A binder for the tail fiber assembly protein from Paenibacillus had to solve a mixed chemical problem. The chosen site offered greasy and aromatic side chains, which reward close hydrophobic contact, set among serine, glutamine and acidic residues, which leave polar groups in need of partners. It also included loop backbone that a binder strand could pair with. A good surface therefore had to be oily in some places and polar in others, on a fold that held both in position. All structures and outcomes described here were computed by a prediction model, not measured, and real binding may differ.

The target sequence was: MSKIGPKVYYRKTTGEVIYITSQVESPWAVETTKEQDMGFYPQLKGFDPEQVDVLKLEFDKYTEDFTRAKSYWVNPDTGKLEFAYVDTGESKPDYQAPLTEQVSDLKARQDSTEAALLALMDVTKA

The starting binder, a 63-residue miniprotein, was: SDEDQRLLFVEITAIFNGEEIIQDFLVLVKNAKKLTKEKLKEIVEGMKKEVPGDIIEIKVELN

In silico complex, binder last:
């Protein structure tokens, strides 16, 4: 089973995050290269590859941090991902329900799966 | 070998908190010459797990 974690593309000099790729768990999938990502994603096109670095994250490791954080960046001195959370000392926001309590509609997912399968079948027939 | 890999792009559109979101996925597919509809479905199902909200559209491109 192959687990492909998110990749954080950021500006080398500032640590500003430009784009975070999606993670995927699949036995058939292989991670793309920086060159492939920068040539494909619109958010990365137009950046000089020498001005951009990538930080590969472990699958699922930071999901809660990304959910809770107000902002995040890469520290350009350490190369590590850092998070700012909304915490005590100022105005504390109301607590929101965890994502696990916001269950998706099963019927919408079922319909979408069937549409994707039909689209894949048409690609093989073209 | 690297030649038995193809680039798979999947764009998933969903409604999350009343707003339309789009999440992109880009992977290389192993053993692309032996790619079946079942294998492709398994990959896409793995991607759907990463999308919040109610999925309304999935676009797939295989290069």
């Amino acid at each position: 089973m192959s687990k492909i974690g998110p990749k954080v593309y950021y500006r080398k000099t500032t640590g500003e995050v430009i784009y975070i790729t999606s993670q995927v768990e699949s036995p058939w999938a292989v991670e793309t290269t920086k060159e492939q990502d920068m040539g494909f994603y619109p958010q990365l096109k137009g950046f000089d590859p020498e001005q951009v670095d990538v930080l590969k994250l472990e699958f699922d490791k930071y999901t809660e941090d990304f959910t809770r954080a107000k902002s995040y960046w890469v520290n350009p001195d350490t190369g590590k991902l850092e998070f700012a959370y909304v915490d005590t000392g100022e105005s504390k926001p109301d607590y929101q329900a965890p994502l696990t309590e916001q269950v998706s509609d099963l019927k919408a997912r079922q319909d979408s799966t069937e549409a994707a399968l039909l689209a894949l079948m048409d690609v093989t027939k073209a | 070998s690297d030649e038995d890999q193809r680039l798979l792009f999947v764009e998933i559109t969903a409604i999350f908190n009343g707003e339309e979101i789009i999440q992109d996925f880009l992977v290389l597919v192993k053993n692309a010459k032996k790619l079946t509809k079942e294998k492709l479905k398994e990959i896409v199902e793995g991607m759907k797990k990463e999308v919040p909200g109610d999925i309304i559209e999935i676009k797939v491109e295989l290069n």

In the starting model, the binder's second strand ran along target residues S22 to T32. L28 and K30 paired backbone to backbone with target V30 and W28, while L26 reached target T32, F40 and Y41. F9, on the first strand, also met F40. The binder's first helix covered W28 with K39, E42 and I43, and its E50 hydrogen-bonded to target Q23. Each mutant below was built on the best design so far, which at first was this starting binder.

The first mutant was L28V/E57P. L28, in the middle of the second strand, paired with the V30 backbone and touched V30, T32 and Q36. E57, on the third strand, only grazed target S112. In the L28V/E57P variant, the predicted interaction with the target was preserved, and the starting binder stayed the best design so far. V28 kept the backbone pairing and its contacts with V30 and T32 but lost Q36, probably because valine is shorter than leucine. P57 had no lasting contact. The pose also shifted, and K30 lost its contacts with W28.

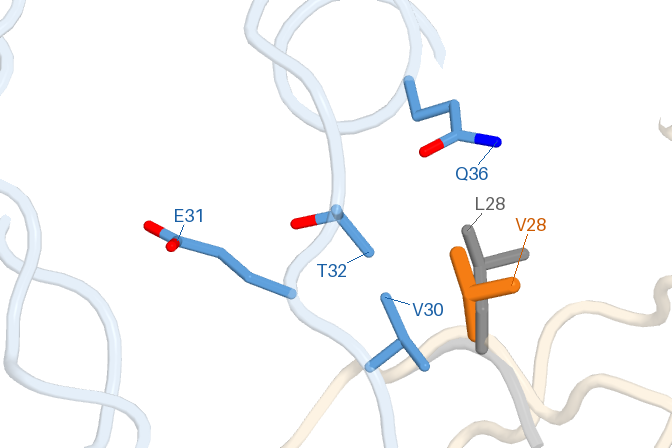
Close-up of L28V, with the old side chain in gray, the new one in orange and target residues V30, E31, T32 and Q36 in blue. Throughout, dashed lines are the polar contacts of just the one model drawn; the discussion ignores those that don't recur across predictions.

The next mutant, L26N/L28Q, placed two polar side chains on the second strand. L26 had touched T32, F40 and Y41; L28 had its V30 pairing and its contacts with V30, T32 and Q36. For the L26N/L28Q variant, the interface was predicted to bind worse, so neither mutation was kept. Q28 held all its old contacts and added hydrogen bonds to Q36 and the E31 backbone. N26, however, touched only F40. A likely reason is that small, polar asparagine was a poor replacement for leucine beside aromatic residues, and the new hydrogen bonds did not make up for it.

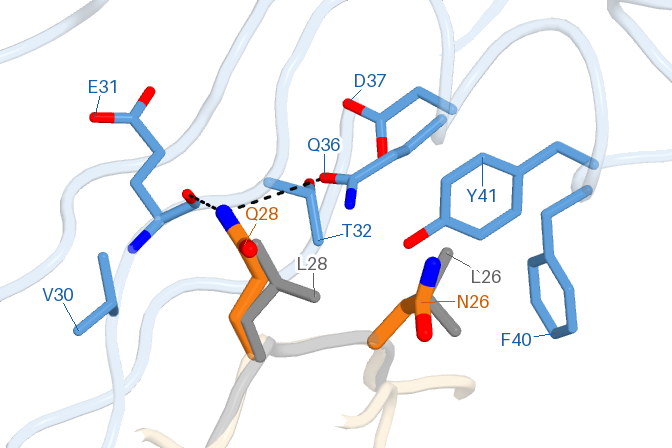
Close-up of L26N and L28Q, with the old binder laid onto the new pose, beside target residues including Q36, F40 and Y41.

Q23P/I55F came next. Q23, early in the second strand, hydrogen-bonded to target S22, while I55 on the third strand brushed S112. Honestly, the Q23P/I55F mutant looked like a large step backward in the predictions, and the best design so far was unchanged. The model gave no pose it trusted, so there were no new contacts to interpret. Proline cannot donate a backbone hydrogen bond and fits poorly inside many strands, which may have contributed, but I55F was not tested apart from it.

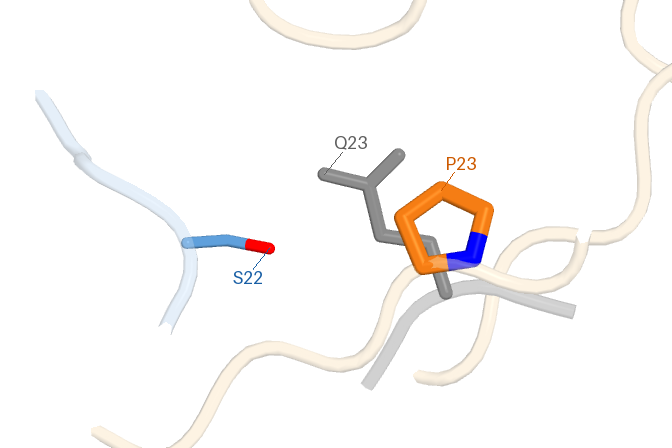
Close-up of Q23P beside target residue S22.

The L28P/K48R mutant returned to L28, with its V30 pairing and its contacts with V30, T32 and Q36. K48, on the helix, passed close to R109 and T113 without settling on either. After L28P/K48R, the binder was predicted to show a large loss in affinity relative to the running best, and it was set aside. No reliable pose emerged. Proline at a position that relied on backbone pairing was the likelier culprit, since K48R kept the positive charge.

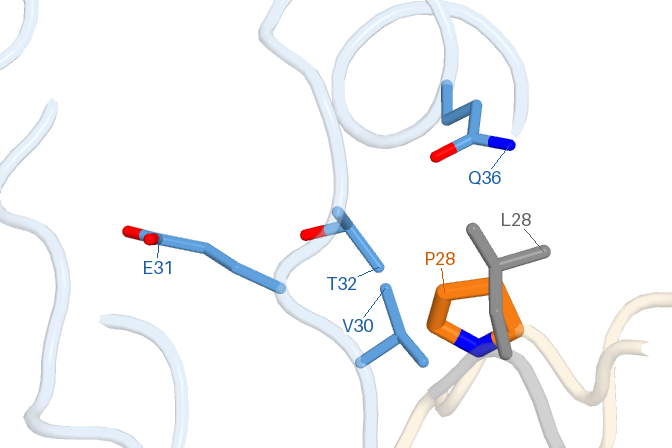
Close-up of L28P beside target residues V30, E31, T32 and Q36.

In L7D/D54M, the mutations fell on two strands. L7, on the first, lay near T32 with little contact; D54, on the third, sat loosely near S104 and A108. In the L7D/D54M variant, the predicted interaction with the target was greatly weakened, and the starting binder remained the reference. The model could not place the complex with confidence. One mutation put a charge where a leucine had been and the other did the reverse, so either could have disturbed the fold or the interface.

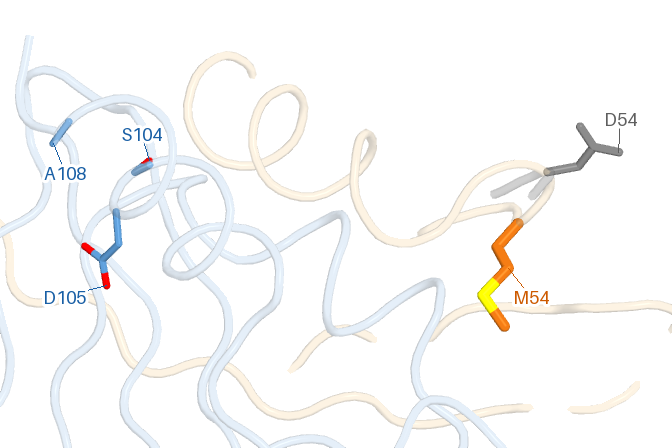
Close-up of D54M beside target residues S104, D105 and A108.

V27Y/E50I paired a strand mutation with a helix mutation. V27 touched target A29, and E50 hydrogen-bonded to Q23. For the V27Y/E50I variant, the interface was predicted to bind far worse, and neither mutation was carried forward. No dependable pose was found. Tyrosine is much bulkier than valine, and isoleucine cannot hydrogen-bond through its side chain as glutamate can; the result could not separate the two effects.

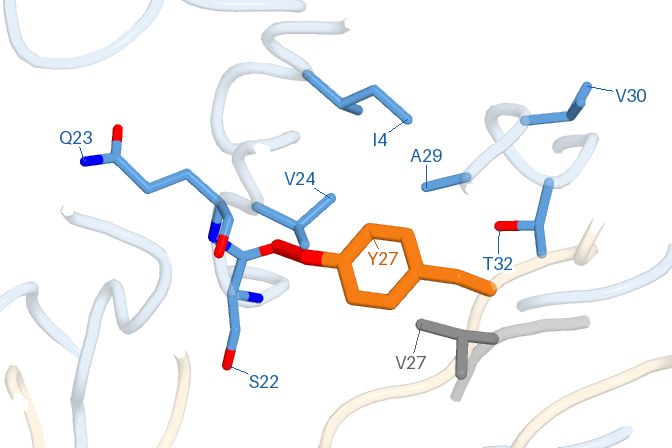
Close-up of V27Y beside target residues including V24, A29 and V30.

F9L/E50K changed the first strand and the helix. F9 lay against F40, and E50 again had its hydrogen bond to Q23. Honestly, the F9L/E50K mutant looked like a large step backward by prediction, and the best design so far stood. Again there was no trustworthy pose. F9L removed an aromatic ring that had faced another, while E50K reversed a charge; the blame could not be divided between them.

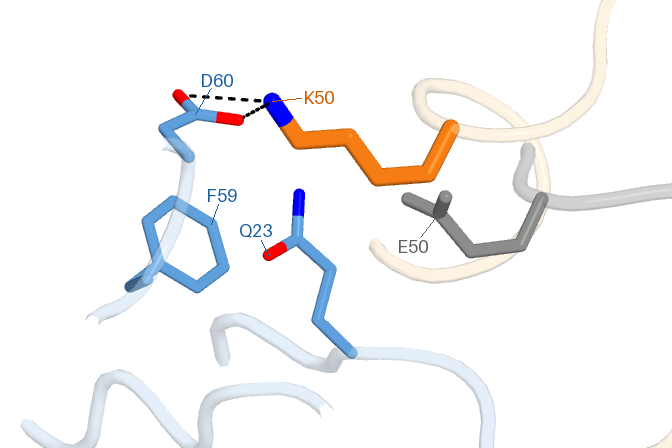
Close-up of E50K beside target residues Q23, F59 and D60.

V10A/V27I made two modest changes in size. V10, on the first strand, had no lasting target contact, and V27 touched A29. After V10A/V27I, the binder was predicted to show a gain in affinity over the running best, so it became the new best design. A10 still made no lasting contact, and I27 still met A29. The pose shifted: E50 gained contact with F59, while F25 and M47 lost V24 and I58 lost A116. Isoleucine may have filled the space near A29 slightly better, but the contacts did not fully explain the gain, and V10A may have contributed.

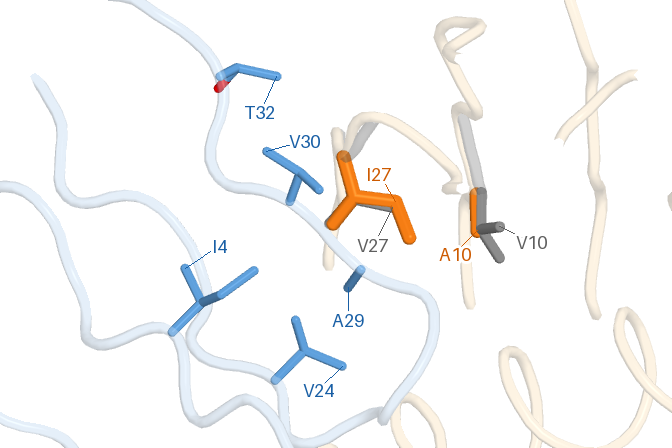
Close-up of V10A and V27I beside target residues including I4, V24 and A29.

On this new background, Q23K/L26I altered two second-strand positions. Q23 hydrogen-bonded to S22 and rested against it; L26 touched T32, F40 and Y41. In the Q23K/L26I variant, the predicted interaction with the target was greatly weakened, and V10A/V27I remained the best design so far. K23 only skimmed S22. I26 kept F40 and Y41 and formed a backbone hydrogen bond to Y41, but lost T32. On the helix, E42 lost its hydrogen bond to W28. The loss of polar partners probably mattered, though the two mutations could not be separated.

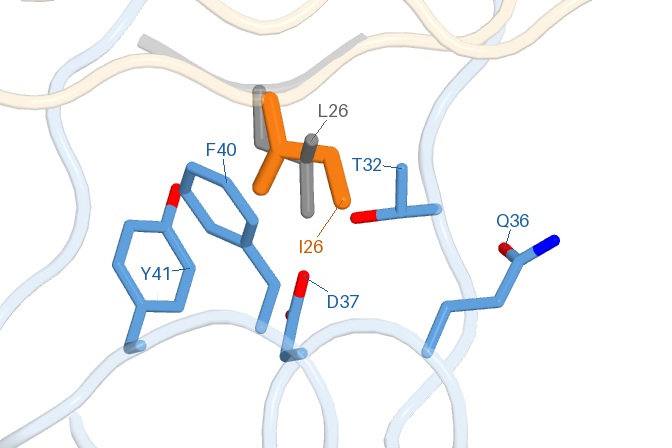
Close-up of L26I beside target residues including T32, F40 and Y41.

F9Y/E50D was a gentler pair. F9 touched F40; E50 hydrogen-bonded to Q23 and touched F59, with the like charge of target D60 nearby. For the F9Y/E50D variant, the interface was predicted to bind worse, and the mutations were dropped. Y9 kept F40. D50 kept its Q23 hydrogen bond and its closeness to D60 but lost F59, probably because aspartate is shorter than glutamate. F25 and I27 both gained V24, yet the prediction still fell.

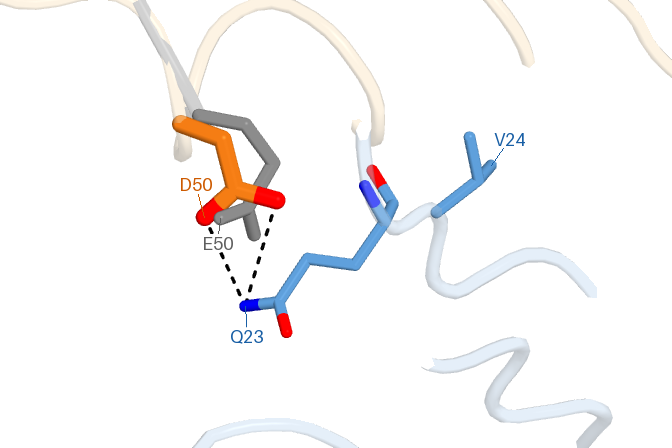
Close-up of E50D, with the old binder laid onto the new pose, beside target residues Q23 and V24.

D24W/E50V brought in a large aromatic side chain. D24, on the second strand, had only a backbone hydrogen bond to S22; E50 had its contacts with Q23 and F59. Honestly, the D24W/E50V mutant looked like a large step backward in the model, so the running best did not change. W24 kept the backbone bond and reached Y19, Y41 and Q43, a clear increase in contact. V50 still touched Q23 but had lost the hydrogen bond and F59. The loss of glutamate's polar group may have outweighed the tryptophan's new contacts, though tryptophan itself could not be cleared.

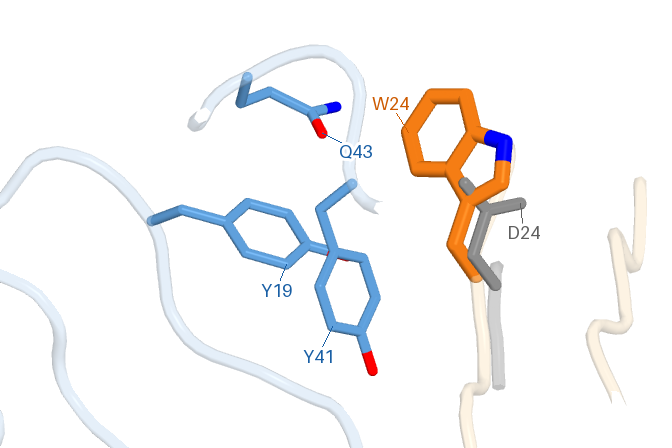
Close-up of D24W beside target residues Y19, Y41 and Q43.

F9I/K39P followed. F9 touched F40, and K39, on the helix, lay against W28. After F9I/K39P, the binder was predicted to show a large loss in affinity relative to the running best, and it was not carried forward. Both new residues kept their old partners, I27 gained V24, and N31 and L35 reached W28 as the pose shifted. These contacts did not explain the drop. Proline is poorly suited to the interior of a helix, so strain in the binder was one possible cause.

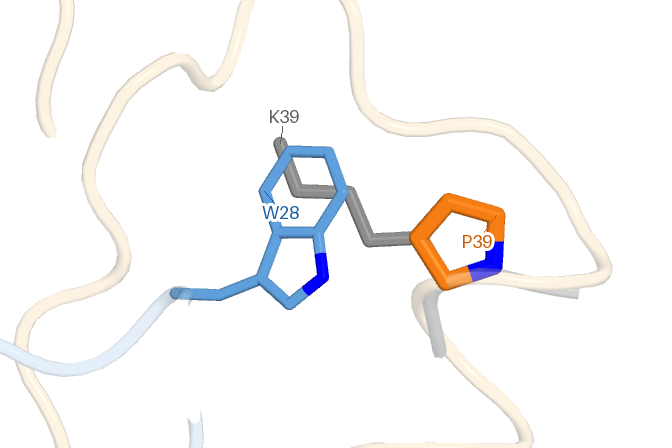
Close-up of K39P, with the old binder laid onto the new pose, beside target residue W28.

Q23L/F25Y tested two neighbors on the second strand. Q23 hydrogen-bonded to S22, and F25 also touched S22. In the Q23L/F25Y variant, the predicted interaction with the target was greatly weakened, and V10A/V27I kept its place. The model had no pose it could stand behind. Leucine could not replace glutamine's side-chain hydrogen bond, which offered a partial explanation at best, because F25Y changed at the same time.

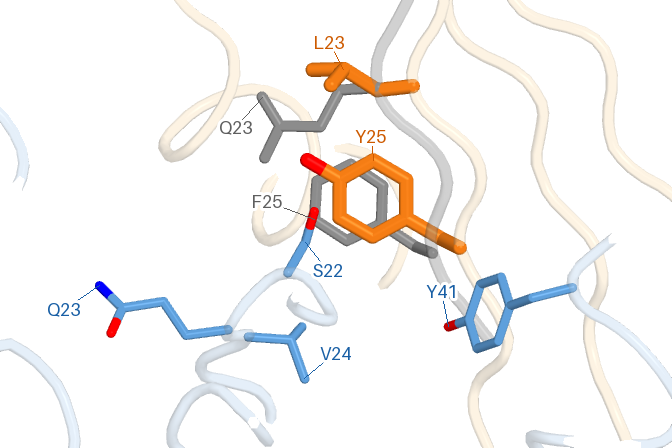
Close-up of Q23L and F25Y beside target residues S22, Q23, V24 and Y41.

F25Y appeared again in F25Y/L28I. F25 touched S22, while L28 paired with the V30 backbone and touched V30, T32 and Q36. For the F25Y/L28I variant, the interface was predicted to bind far worse, and neither mutation was retained. Once more no pose was reliable. F25Y added a polar hydroxyl to a hydrophobic ring and was common to both failed pairs, which made it a suspect but did not prove its part.

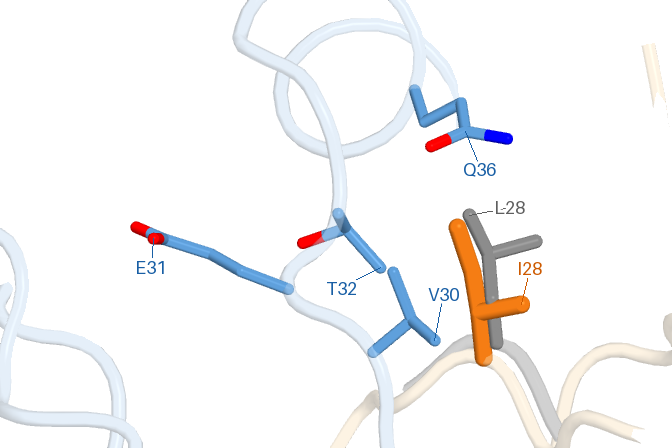
Close-up of L28I beside target residues V30, E31, T32 and Q36.

L26I/E50L joined a change of leucine shape to the loss of a charge. L26 touched T32, F40 and Y41; E50 bonded to Q23 and touched F59. Honestly, the L26I/E50L mutant looked like a large step backward by prediction, and the best design so far was kept. I26 lost T32 but held the two aromatics. L50 touched Q23 and V24, without the hydrogen bond or F59. Elsewhere, E42 lost its hydrogen bond to W28, although V29 and N31 gained contact there. Leucine's inability to hydrogen-bond at position 50 was a plausible part of the loss.

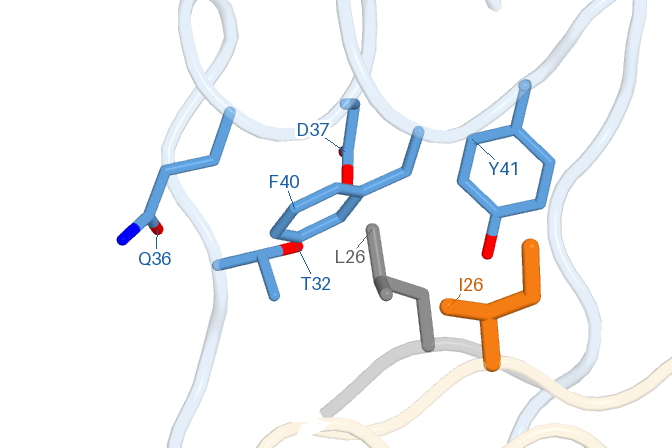
Close-up of L26I beside target residues including T32, F40 and Y41.

L7I/L28Y came next. L7 brushed T32 and Q36, and L28 had its V30 pairing and its contacts with V30, T32 and Q36. After L7I/L28Y, the binder was predicted to show a large loss in affinity relative to the running best, and it went no further. Y28 kept the backbone pairing, V30 and Q36, and gained a hydrogen bond to Q36, but lost T32. I7 only grazed Q36. E42 still touched W28 but no longer hydrogen-bonded to it. These modest changes did not account for so large a drop.

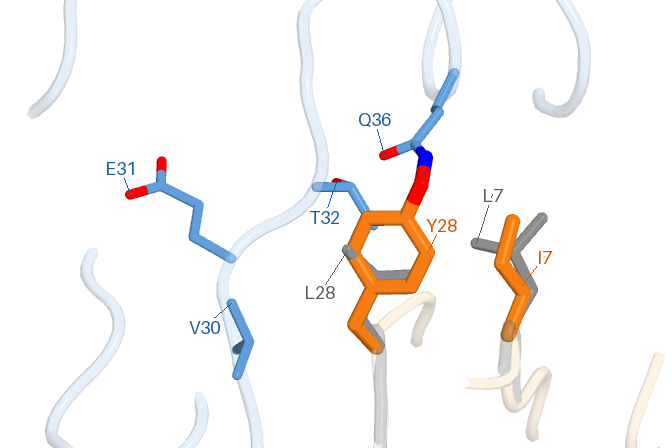
Close-up of L7I and L28Y beside target residues V30, E31, T32 and Q36.

D24Y/G46D returned to position 24 with a different aromatic. D24 had only its backbone hydrogen bond to S22, and G46, on the helix, passed near V24 and E25. In the D24Y/G46D variant, the predicted interaction with the target was strengthened, and both mutations were carried forward in the new best design. Y24 kept the backbone bond and covered Y41, P42 and Q43. D46 hydrogen-bonded to S26 and touched E25 and S26. Nearby, L7 and L26 gained Q36, and N63 gained F40. An added aromatic surface and a new polar partner probably both helped, but their shares were unknown.

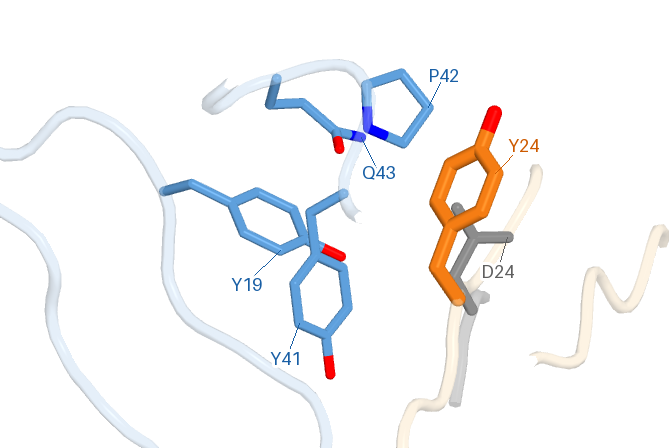
Close-up of D24Y beside target residues Y19, Y41, P42 and Q43.

L7Q/E50K was built on that design. L7 now touched Q36 and F40, and E50 hydrogen-bonded to Q23 and touched F59. For the L7Q/E50K variant, the interface was predicted to bind far worse, and D24Y/G46D remained the best design so far. No confident placement resulted. Glutamine was more polar than the leucine that had met F40, and lysine reversed the charge at position 50; either could have been responsible.

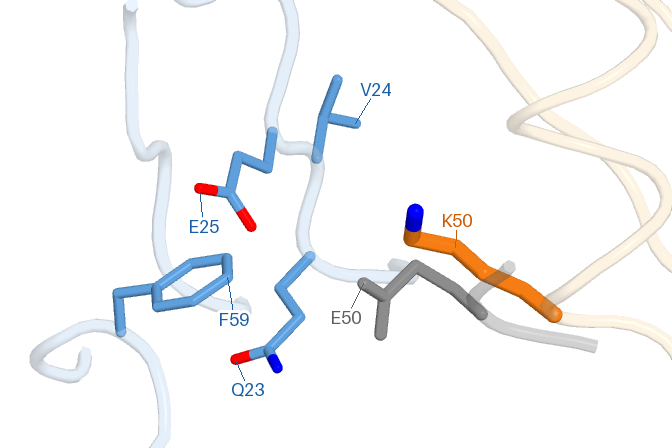
Close-up of E50K beside target residues Q23, V24, E25 and F59.

K30L/I43M changed two residues around W28. K30, on the second strand, paired with the W28 backbone, hydrogen-bonded to the P27 backbone through its side chain, and touched W28 and V30. I43, on the helix, also touched W28. Honestly, the K30L/I43M mutant looked like a wash in the predictions, and the best design so far was kept. M43 held W28, but L30 touched only V30, and L28 lost T32. Leucine's side chain could not replace lysine's hydrogen bond, yet the predicted affinity held; the contacts did not show what compensated.

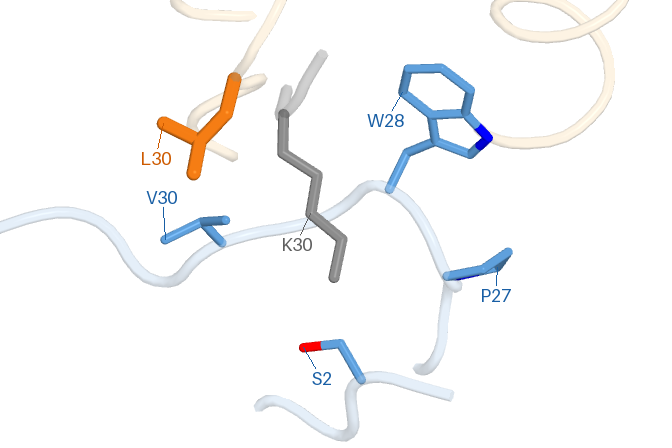
Close-up of K30L beside target residues S2, P27, W28 and V30.

The overall best was therefore the design carrying V10A, V27I, D24Y and G46D, with a large predicted gain over the starting binder: SDEDQRLLFAEITAIFNGEEIIQYFLILVKNAKKLTKEKLKEIVEDMKKEVPGDIIEIKVELN

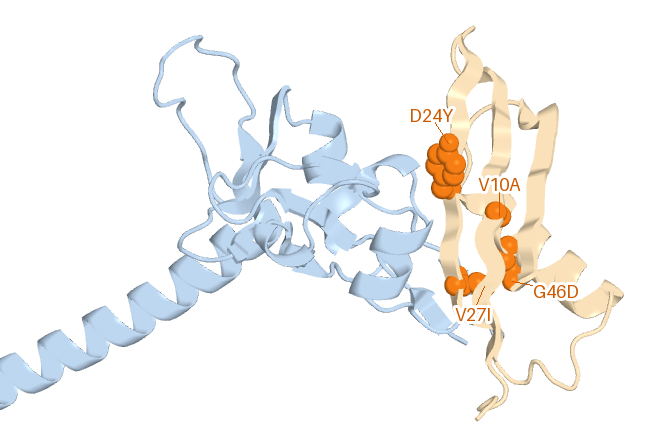
The whole final complex, with the target in pale blue, the binder in pale orange and the side chains that differ from the start as orange spheres.

Taken together, the predictions favored a binder whose second strand carried most of the interface. Position 28 wanted a medium-sized hydrophobic residue that kept the backbone pairing with target V30: leucine stayed, valine was tolerated in its pair, and the pairs with glutamine, proline, isoleucine or tyrosine all lost. Position 26 favored leucine against T32, F40 and Y41; both pairs with isoleucine and the one with asparagine fell. At position 27, isoleucine came with a gain and tyrosine with a large loss, which suggested a compact aliphatic side chain beside A29.

Polar positions mattered too. Glutamine at 23 suited S22, and proline, lysine and leucine there all accompanied large losses. Glutamate at 50 suited Q23 and F59, even with D60 close by. Aspartate came with the mildest loss there, while hydrophobic residues and lysine came with large ones. Every one of those mutants carried a second mutation, so these were strong hints, not proof. Aspartate at 46 gave S26 a partner in a pair that gained.

Aromatic residues helped only in the right setting. Position 24 accepted tyrosine against Y41, P42 and Q43, but tryptophan came with a loss in a pair that also removed E50. Phenylalanine was favored at 9 and 25, and leucine at 7, since every pair that changed them fell. Around W28, the lysine at 39, glutamate at 42 and isoleucine at 43 formed a mixed cover, and the K30L/I43M tie suggested some freedom there. The predictions advised against proline within the second strand or the helix, against charge at position 7, and against giving up a hydrogen bond at 23 or 50 for more oily surface.